How does a small protein grip a surface built largely from alanine? The target here, a four helix bundle protein from Gemmatimonadota, presents helices studded with alanines and isoleucines and bordered by charged side chains. Alanine offers little to hold, so a binder has to fit closely over shallow, greasy ground while getting along with the charges around it.

The target sequence: MPPTLTPDTLSDRLIDFGAAVCEAIRELPKGLVTNHLARQVIRSATSPAANYAEARSAESRRDFVHKMQVCLKELRETSLWLRFAARLGGPKAEVGALEAECQELIAVFVRSINTAKASGSQRRGATS

The starting design, a 63-residue minibinder: DEEEELKKEFYKAVKRLKDILRSTGNDMPELISELFSNYSGNISPFTIKVLIKLIEKIIERYK

The two are predicted to dock like this:
């Protein structure tokens, strides 16, 4: 059974994900294109941990949703770069596992964002 | 005070990571240094703690 997801366990999961991507990207062949990809994916894979930390300290629901949307955007970018890494000589098994984890994280953020938006609508009855 | 001590701890963690990566003889230390240099600005103390944990996890995986 997967562990219960809490803000602390999600933070740790994002930390582990970012670190695992950094480890896997070490295996890319050296070159101009692969160095560019490494720079992009290292940034996009580590950014969600930082942005989620900022979201946890958000001053409003709107601020929270915005910061969560940044996390989601960075995770989607990471998914793209991981697919490129596999085609550019990255370790296919490790990259494949990270791609799957990335998709699970994307789903978590989609659900969290939708819940945050729905809570605001539901509480105020904002639908016509 | 507390925020300044956290920033010192953060920079020490970045330095440790750079030293470990430098021993591997690749250009990852420069890429990692550039990444974490961009976080030195306007981020909360809580986020600094998360970044330190991230750097420590990266170090753990690189060993």
């Amino acid at each position: 059974m997967p562990p219960t997801l809490t803000p602390d366990t999600l933070s740790d999961r994002l930390i582990d994900f970012g670190a695992a991507v950094c480890e896997a990207i070490r295996e890319l062949p050296k070159g101009l294109v692969t160095n560019h990809l490494a720079r992009q994916v290292i940034r996009s894979a580590t950014s969600p941990a930082a942005n989620y930390a900022e979201a946890r300290s958000a001053e409003s629901r709107r601020d929270f949703v915005h910061k969560m949307q940044v996390c989601l955007k960075e995770l989607r970018e990471t998914s793209l770069w991981l697919r490129f890494a596999a085609r550019l000589g990255g370790p296919k098994a490790e990259v494949g596992a990270l791609e799957a984890e990335c998709q699970e994280l994307i789903a978590v953020f989609v659900r969290s964002i939708n819940t945050a938006k729905a809570s605001g609508s539901q509480r105020r009855g904002a639908t016509s | 005070d507390e925020e300044e001590e956290l920033k010192k701890e953060f920079y020490k963690a970045v330095k440790r990571l750079k030293d470990i990566l430098r021993s591997t003889g690749n250009d990852m230390p420069e890429l990692i240094s550039e990444l974490f240099s961009n976080y030195s600005g306007n981020i909360s103390p809580f986020t600094i703690k998360v970044l330190i944990k991230l750097i420590e996890k990266i170090i753990e995986r690189y060993k």

The binder meets the target with its second and third helices and their neighbouring loops. Each candidate makes one substitution in the running best, which at first is this starting design. Every structure and every effect on binding described here is a computational call, and none has been measured.

## Tyrosine 39

Is the binder predicted to be weaker or stronger with Y to R at position 39? Neither. On the binder's second helix, arginine lies against the target's A50 just as tyrosine does, so a hydrocarbon stem seems able to stand in for the ring. Elsewhere, the binder's E34 gains a salt bridge to the target's R43, while its S44 loses its hydrogen bonds to the target's E54. Tyrosine stays.

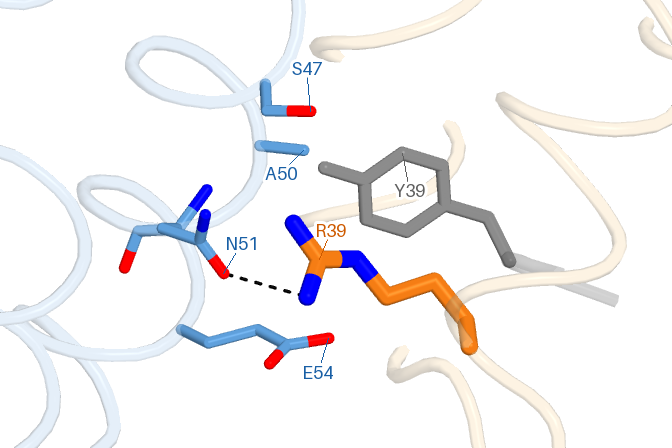
Y to R at binder position 39 near the target's A50 and E54, with the old side chain gray, the new one orange and target residues blue. Here and below, any dashes link polar atoms that lie close in one sampled model; only those that persist from model to model count as bonds in the text.

## Serine 44

Would passing over S to T at position 44 mean missing a better binder? No, predicted binding is about the same. This binder loop residue makes two hydrogen bonds to the target's E54, one involving backbone. Threonine keeps both, and its extra methyl group finds no new partner. Serine stays.

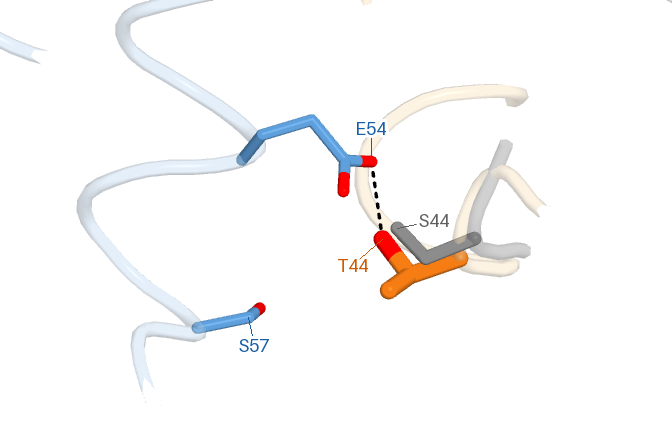
S to T at binder position 44, with the target's E54 and S57.

## Arginine 61

Does R to V at position 61 favour or disfavour binding? In the prediction, it does neither. Near the end of the binder's third helix, arginine covers the target's A19, A20 and E23 and forms a salt bridge with E23. Valine retains the packing on E23 and adds a backbone hydrogen bond to the target's R26. The salt bridge appears dispensable, but nothing is gained overall, so arginine stays.

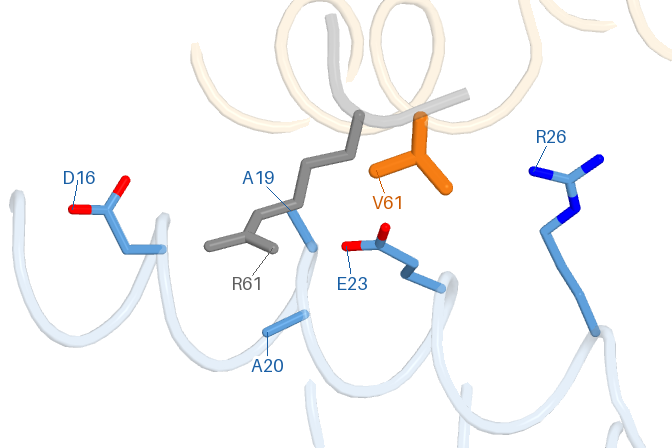
R to V at binder position 61, with the target's A19, A20, E23 and R26.

## Threonine 47

Relative to the running best, would T to H at position 47 be expected to raise or lower binding? Lower it, and by a lot. Threonine, on the binder's third helix, nestles against the target's A50, A53 and E54 and hydrogen-bonds to E54. Histidine keeps only A50, and the second helix's contacts rearrange too. The ring is probably a poor fit where two helices approach so closely. Threonine stays.

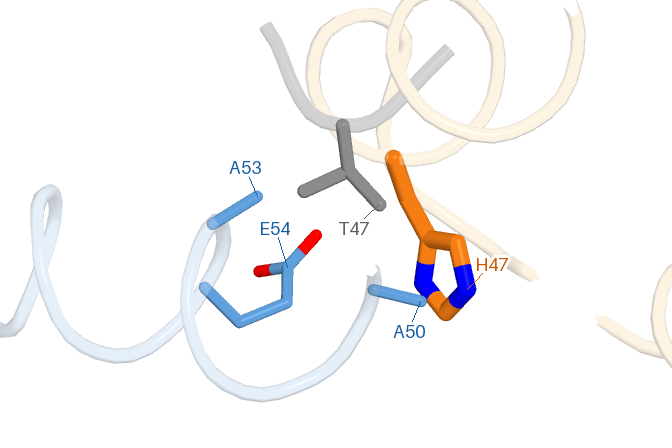
T to H at binder position 47, with the target's A50, A53 and E54.

## Leucine 54

Weaker or stronger with L to V at position 54? Far weaker, by the prediction. Leucine reaches from the middle of the binder's third helix to the target's I15, G18, A19 and T46. With valine, the complex can no longer be modelled reliably, so its contacts are unknown. Plausibly, a shorter side chain cannot fill the hollow left by glycine and alanine, and valine is also less comfortable in a helix. Leucine stays.

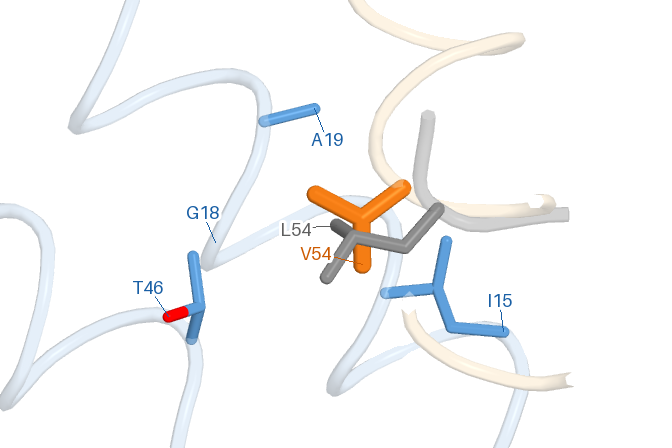
L to V at binder position 54, with the target's I15, G18, A19 and T46.

## Threonine 47 again

Would anything be missed by dropping T to S at position 47? No, predicted binding declines. Serine preserves the hydrogen bond to the target's E54 but gives up the packing against A50, A53 and E54. Two other links, from the binder's S44 and K53, also disappear. Together with the histidine result, this suggests that the site needs threonine's compact shape, methyl included, and that a hydroxyl alone falls short. Threonine stays.

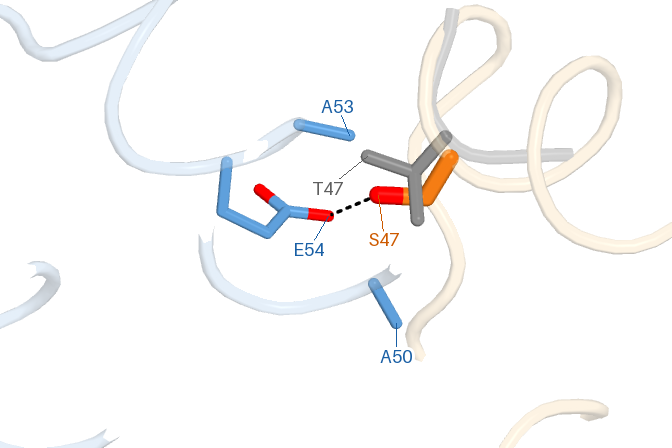
T to S at binder position 47, with the target's A50, A53 and E54.

## Glutamate 34

Does E to A at position 34 help or hinder binding? It is predicted to help. Glutamate on the binder's second helix forms a salt bridge with the target's R39, whereas alanine sits against I42 and R43. The neighbours shift as well: the binder's L31 moves from the target's R39 to I42, its E30 takes up R39, and its N38 meets A50. A small side chain probably lets this helix settle into a better fit, worth more than the charge pair. This candidate becomes the running best.

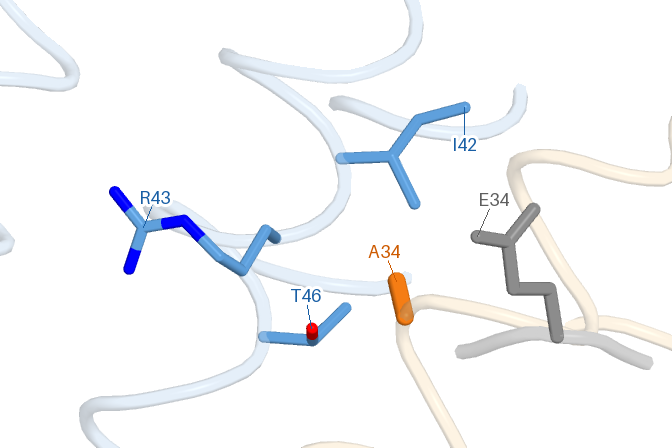
E to A at binder position 34, with the target's I42, R43 and T46.

## Tyrosine 39 alongside A34

On this running best, should Y to R at position 39 raise or lower binding? Lower it, most likely. The binder's tyrosine now has no consistent target contact, and arginine only grazes the target's T46 and A50. Nearby, the binder's N38, I43 and T47 lose packing on the target's A50, E54 and A53, respectively. The cost may therefore be indirect, arising from how this stretch is held. Tyrosine stays.

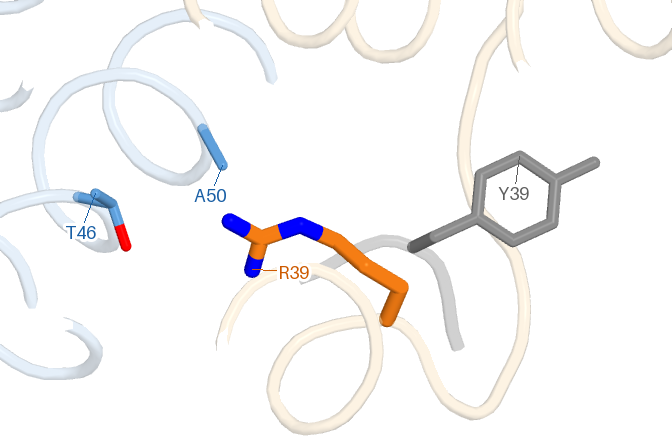
Y to R at binder position 39, with the target's T46 and A50.

## Tyrosine 62

Is the binder weaker or stronger with Y to F at position 62? Stronger, as modelled. At the end of the binder's third helix, both rings rest on the target's C22, E23 and R26. Phenylalanine gives up a hydrogen bond to the backbone of C22, while the binder's M28 regains contact with the target's R26. Burying a hydroxyl means stripping away its water, and that hydrogen bond may not repay the cost. F62 joins A34 in the running best.

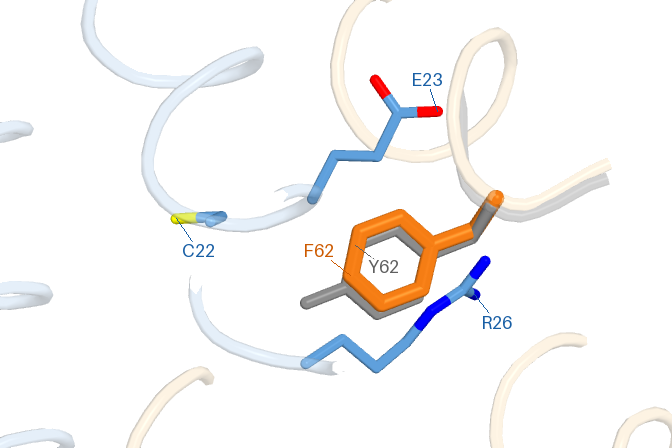
Y to F at binder position 62, with the target's C22, E23 and R26.

## Aspartate 27

Would skipping D to P at position 27 cost us a better binder? No, computed binding is about level. Proline can stiffen a loop, but neither residue at this binder loop position touches the target consistently, and the other contacts hold. Aspartate stays.

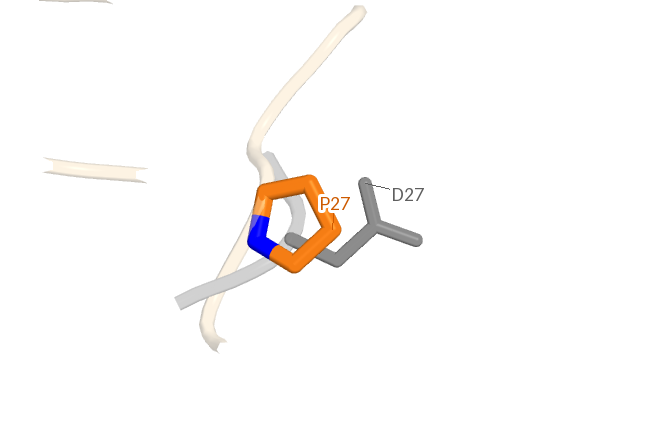
D to P at binder position 27, with no target residue close enough to draw.

## Leucine 31

Does L to I at position 31 favour or disfavour binding? The prediction says it favours binding. Leucine, early in the binder's second helix, touches the target's I42. Isoleucine keeps that contact and adds the target's C22. Since the two are isomers, the benefit likely comes from shape, with the different branching placing carbon against more of this nonpolar patch. I31 joins A34 and F62 in the running best.

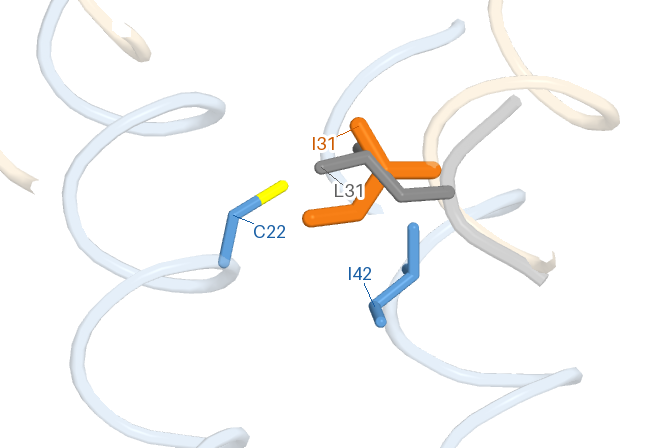
L to I at binder position 31, with the target's C22 and I42.

## Tyrosine 39 alongside I31, A34 and F62

Would Y to R at position 39 be expected to raise or lower binding in this setting? Lower it, most likely. Neither side chain holds on to the target, so direct contacts do not explain the decline. Farther off, the binder's E30 leaves the target's I42 and its L54 leaves A19. A substitution that is neutral in the starting design can thus carry a cost in its descendants. Tyrosine stays.

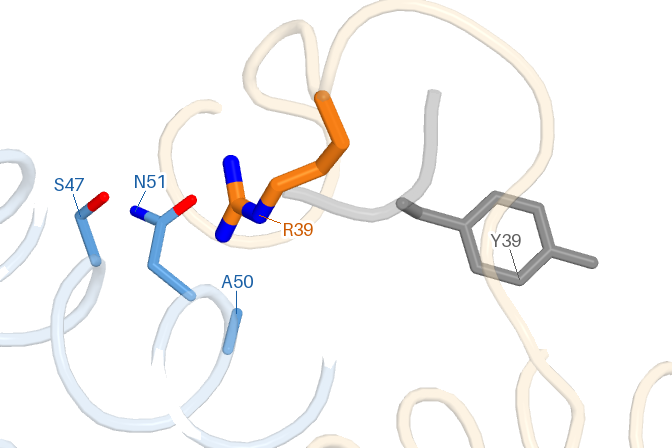
Y to R at binder position 39, with the target's S47, A50 and N51.

## Methionine 28

Weaker or stronger with M to F at position 28? The modelled binder is weaker. From the loop before the binder's second helix, methionine touches the target's I25 and R26. Phenylalanine keeps these and reaches A38 and I42 too, but the binder's E30 loses its own contact with I42. The rigid ring may crowd an area that flexible methionine fits easily, so touching more is no guarantee of fitting better. Methionine stays.

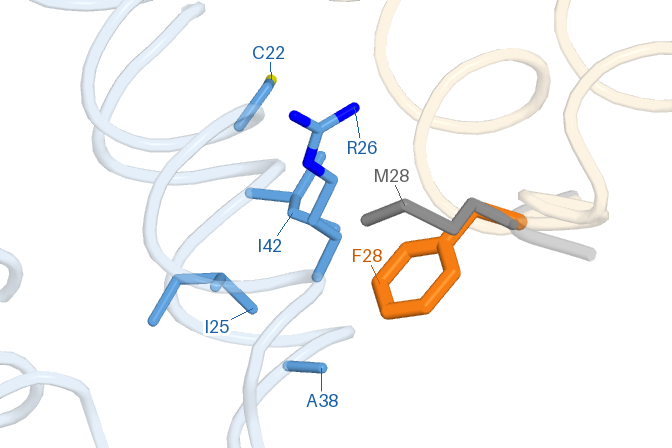
M to F at binder position 28, with the target's I25, R26, A38 and I42.

## Leucine 35

Would leaving out L to I at position 35 mean overlooking a better binder? No, the predictions are much alike. In the starting design, this second-helix leucine touches the target's I42, R43 and T46, but in the running best it has no lasting contact, and isoleucine finds none either. The swap that helps at position 31 seems to have nothing to act on here. Leucine stays.

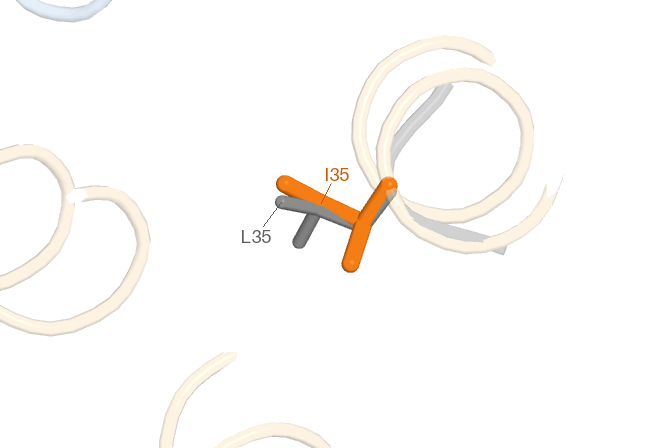
L to I at binder position 35, with no target residue close enough to draw.

## Phenylalanine 46

Is F to L at position 46 good or bad for binding? Neither, according to the prediction. At the start of the binder's third helix, leucine covers the target's A53 and R56 just as phenylalanine does, and the binder's S44 adds a hydrogen bond to the target's S57. Nonpolar bulk seems sufficient without an aromatic ring. Phenylalanine stays.

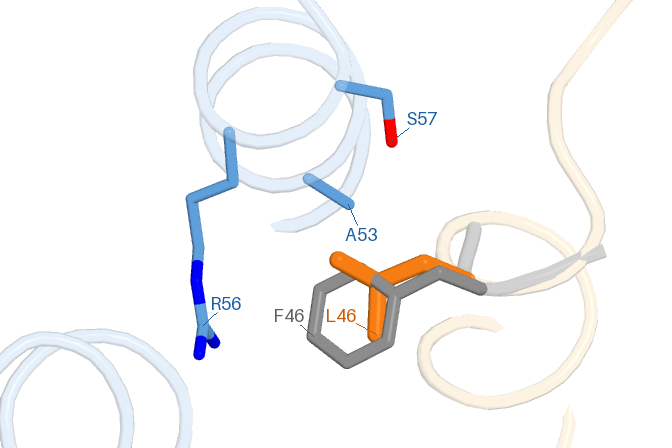
F to L at binder position 46, with the target's A53, R56 and S57.

## Glutamate 30

Should E to Q at position 30 raise or lower binding? It would likely leave it unchanged. Glutamate, on the binder's second helix, lies along the target's R39 and I42, while glutamine lies along A38 and R39. The two have the same length, so the negative charge appears to matter little, despite the arginine nearby. Glutamate stays.

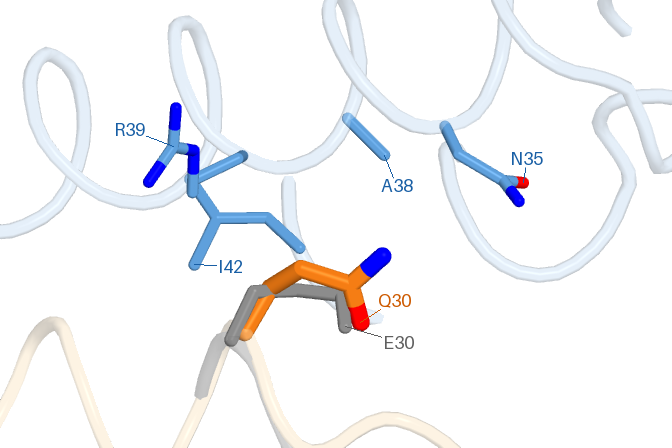
E to Q at binder position 30, with the target's A38, R39 and I42.

## Valine 50

Is the binder weaker or stronger with V to S at position 50? Neither, as computed. Valine on the binder's third helix sits against the target's I15, A49 and A53, whereas serine just brushes I15 and A53. Losing that packing might be expected to hurt, and the contacts do not explain why it doesn't. Valine stays.

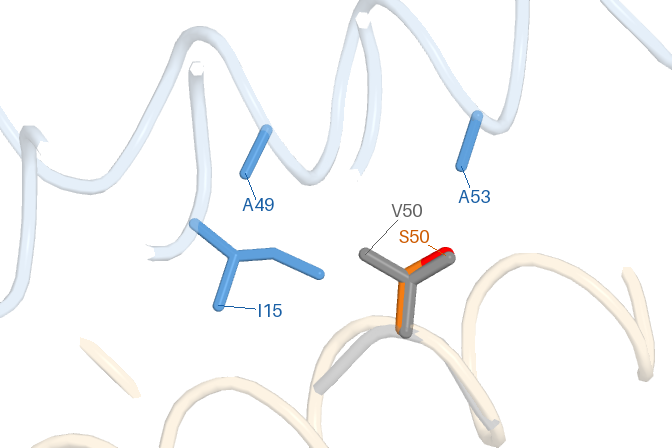
V to S at binder position 50, with the target's I15, A49 and A53.

## Glutamate 30 again

Would setting aside E to D at position 30 mean missing a better binder? No, predicted binding falls sharply. Aspartate keeps the charge but is one carbon shorter, and it loses hold of the target's R39 and I42. The binder's I31, N38 and I43 also lose contacts, with the target's C22, A50 and E54. Given that glutamine is tolerated, reach seems to count for more than charge, though aspartate's poorer fit in helices may contribute. Glutamate stays.

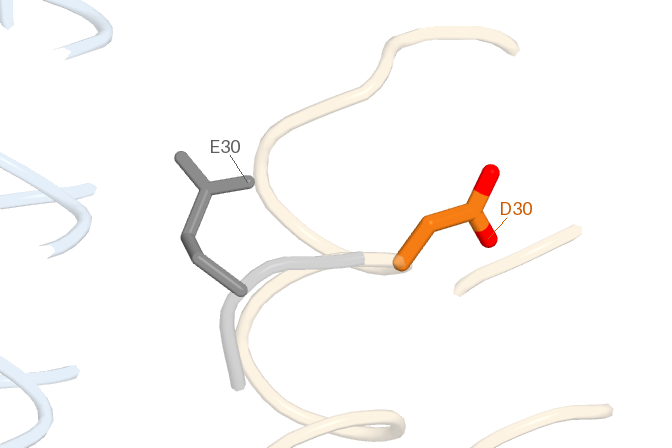
E to D at binder position 30, with no target residue close enough to draw.

## Serine 44 again

Does S to Y at position 44 favour or disfavour binding? It is predicted to do neither. Tyrosine keeps this binder loop's backbone hydrogen bond to the target's E54 and trades the other hydrogen bond for packing on E54 and S57. Serine, threonine and tyrosine all preserve the backbone link, which may be why they fare alike. Serine stays.

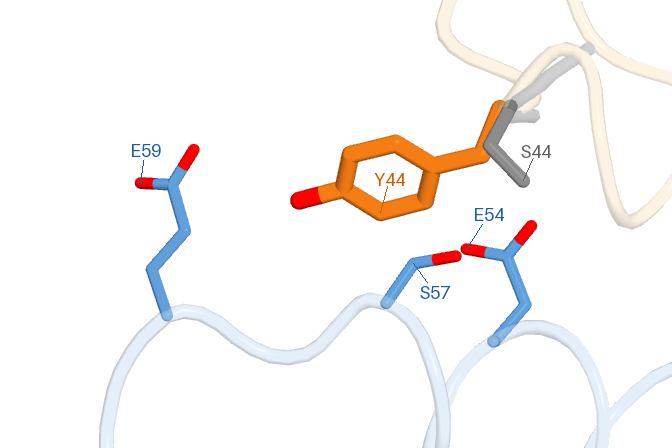
S to Y at binder position 44, with the target's E54, S57 and E59.

## What this target wants

The best design carries three substitutions: E to A at position 34, Y to F at position 62 and L to I at position 31. Its interface is modelled with confidence, and it is predicted to bind far better than the starting design.

Its sequence: DEEEELKKEFYKAVKRLKDILRSTGNDMPEIISALFSNYSGNISPFTIKVLIKLIEKIIERFK

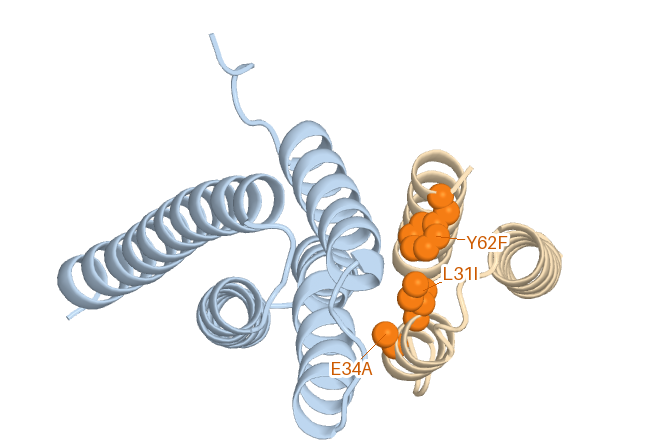
The whole final complex, with the target pale blue, the binder pale orange and the side chains that differ from the start as orange spheres.

The predictions favour close, mostly nonpolar fit. On the binder's third helix, they call for leucine's reach at position 54, against the target's I15, A19 and T46, and for compact threonine at position 47, which both packs on A50 and A53 and hydrogen-bonds to E54. At position 62, they prefer a ring without a hydroxyl over the target's C22. On the second helix, they favour small alanine at 34 and isoleucine at 31 around the target's I42, with a side chain as long as glutamate or glutamine at 30.

Binder positions 27, 35, 44, 46, 50 and 61 tolerate the substitutions tried, and the salt bridges from positions 34 and 61 appear expendable. The predictions argue against shortening the side chains at 30, 47 or 54, against histidine at 47 or phenylalanine at 28, and against arginine at 39 once alanine occupies position 34.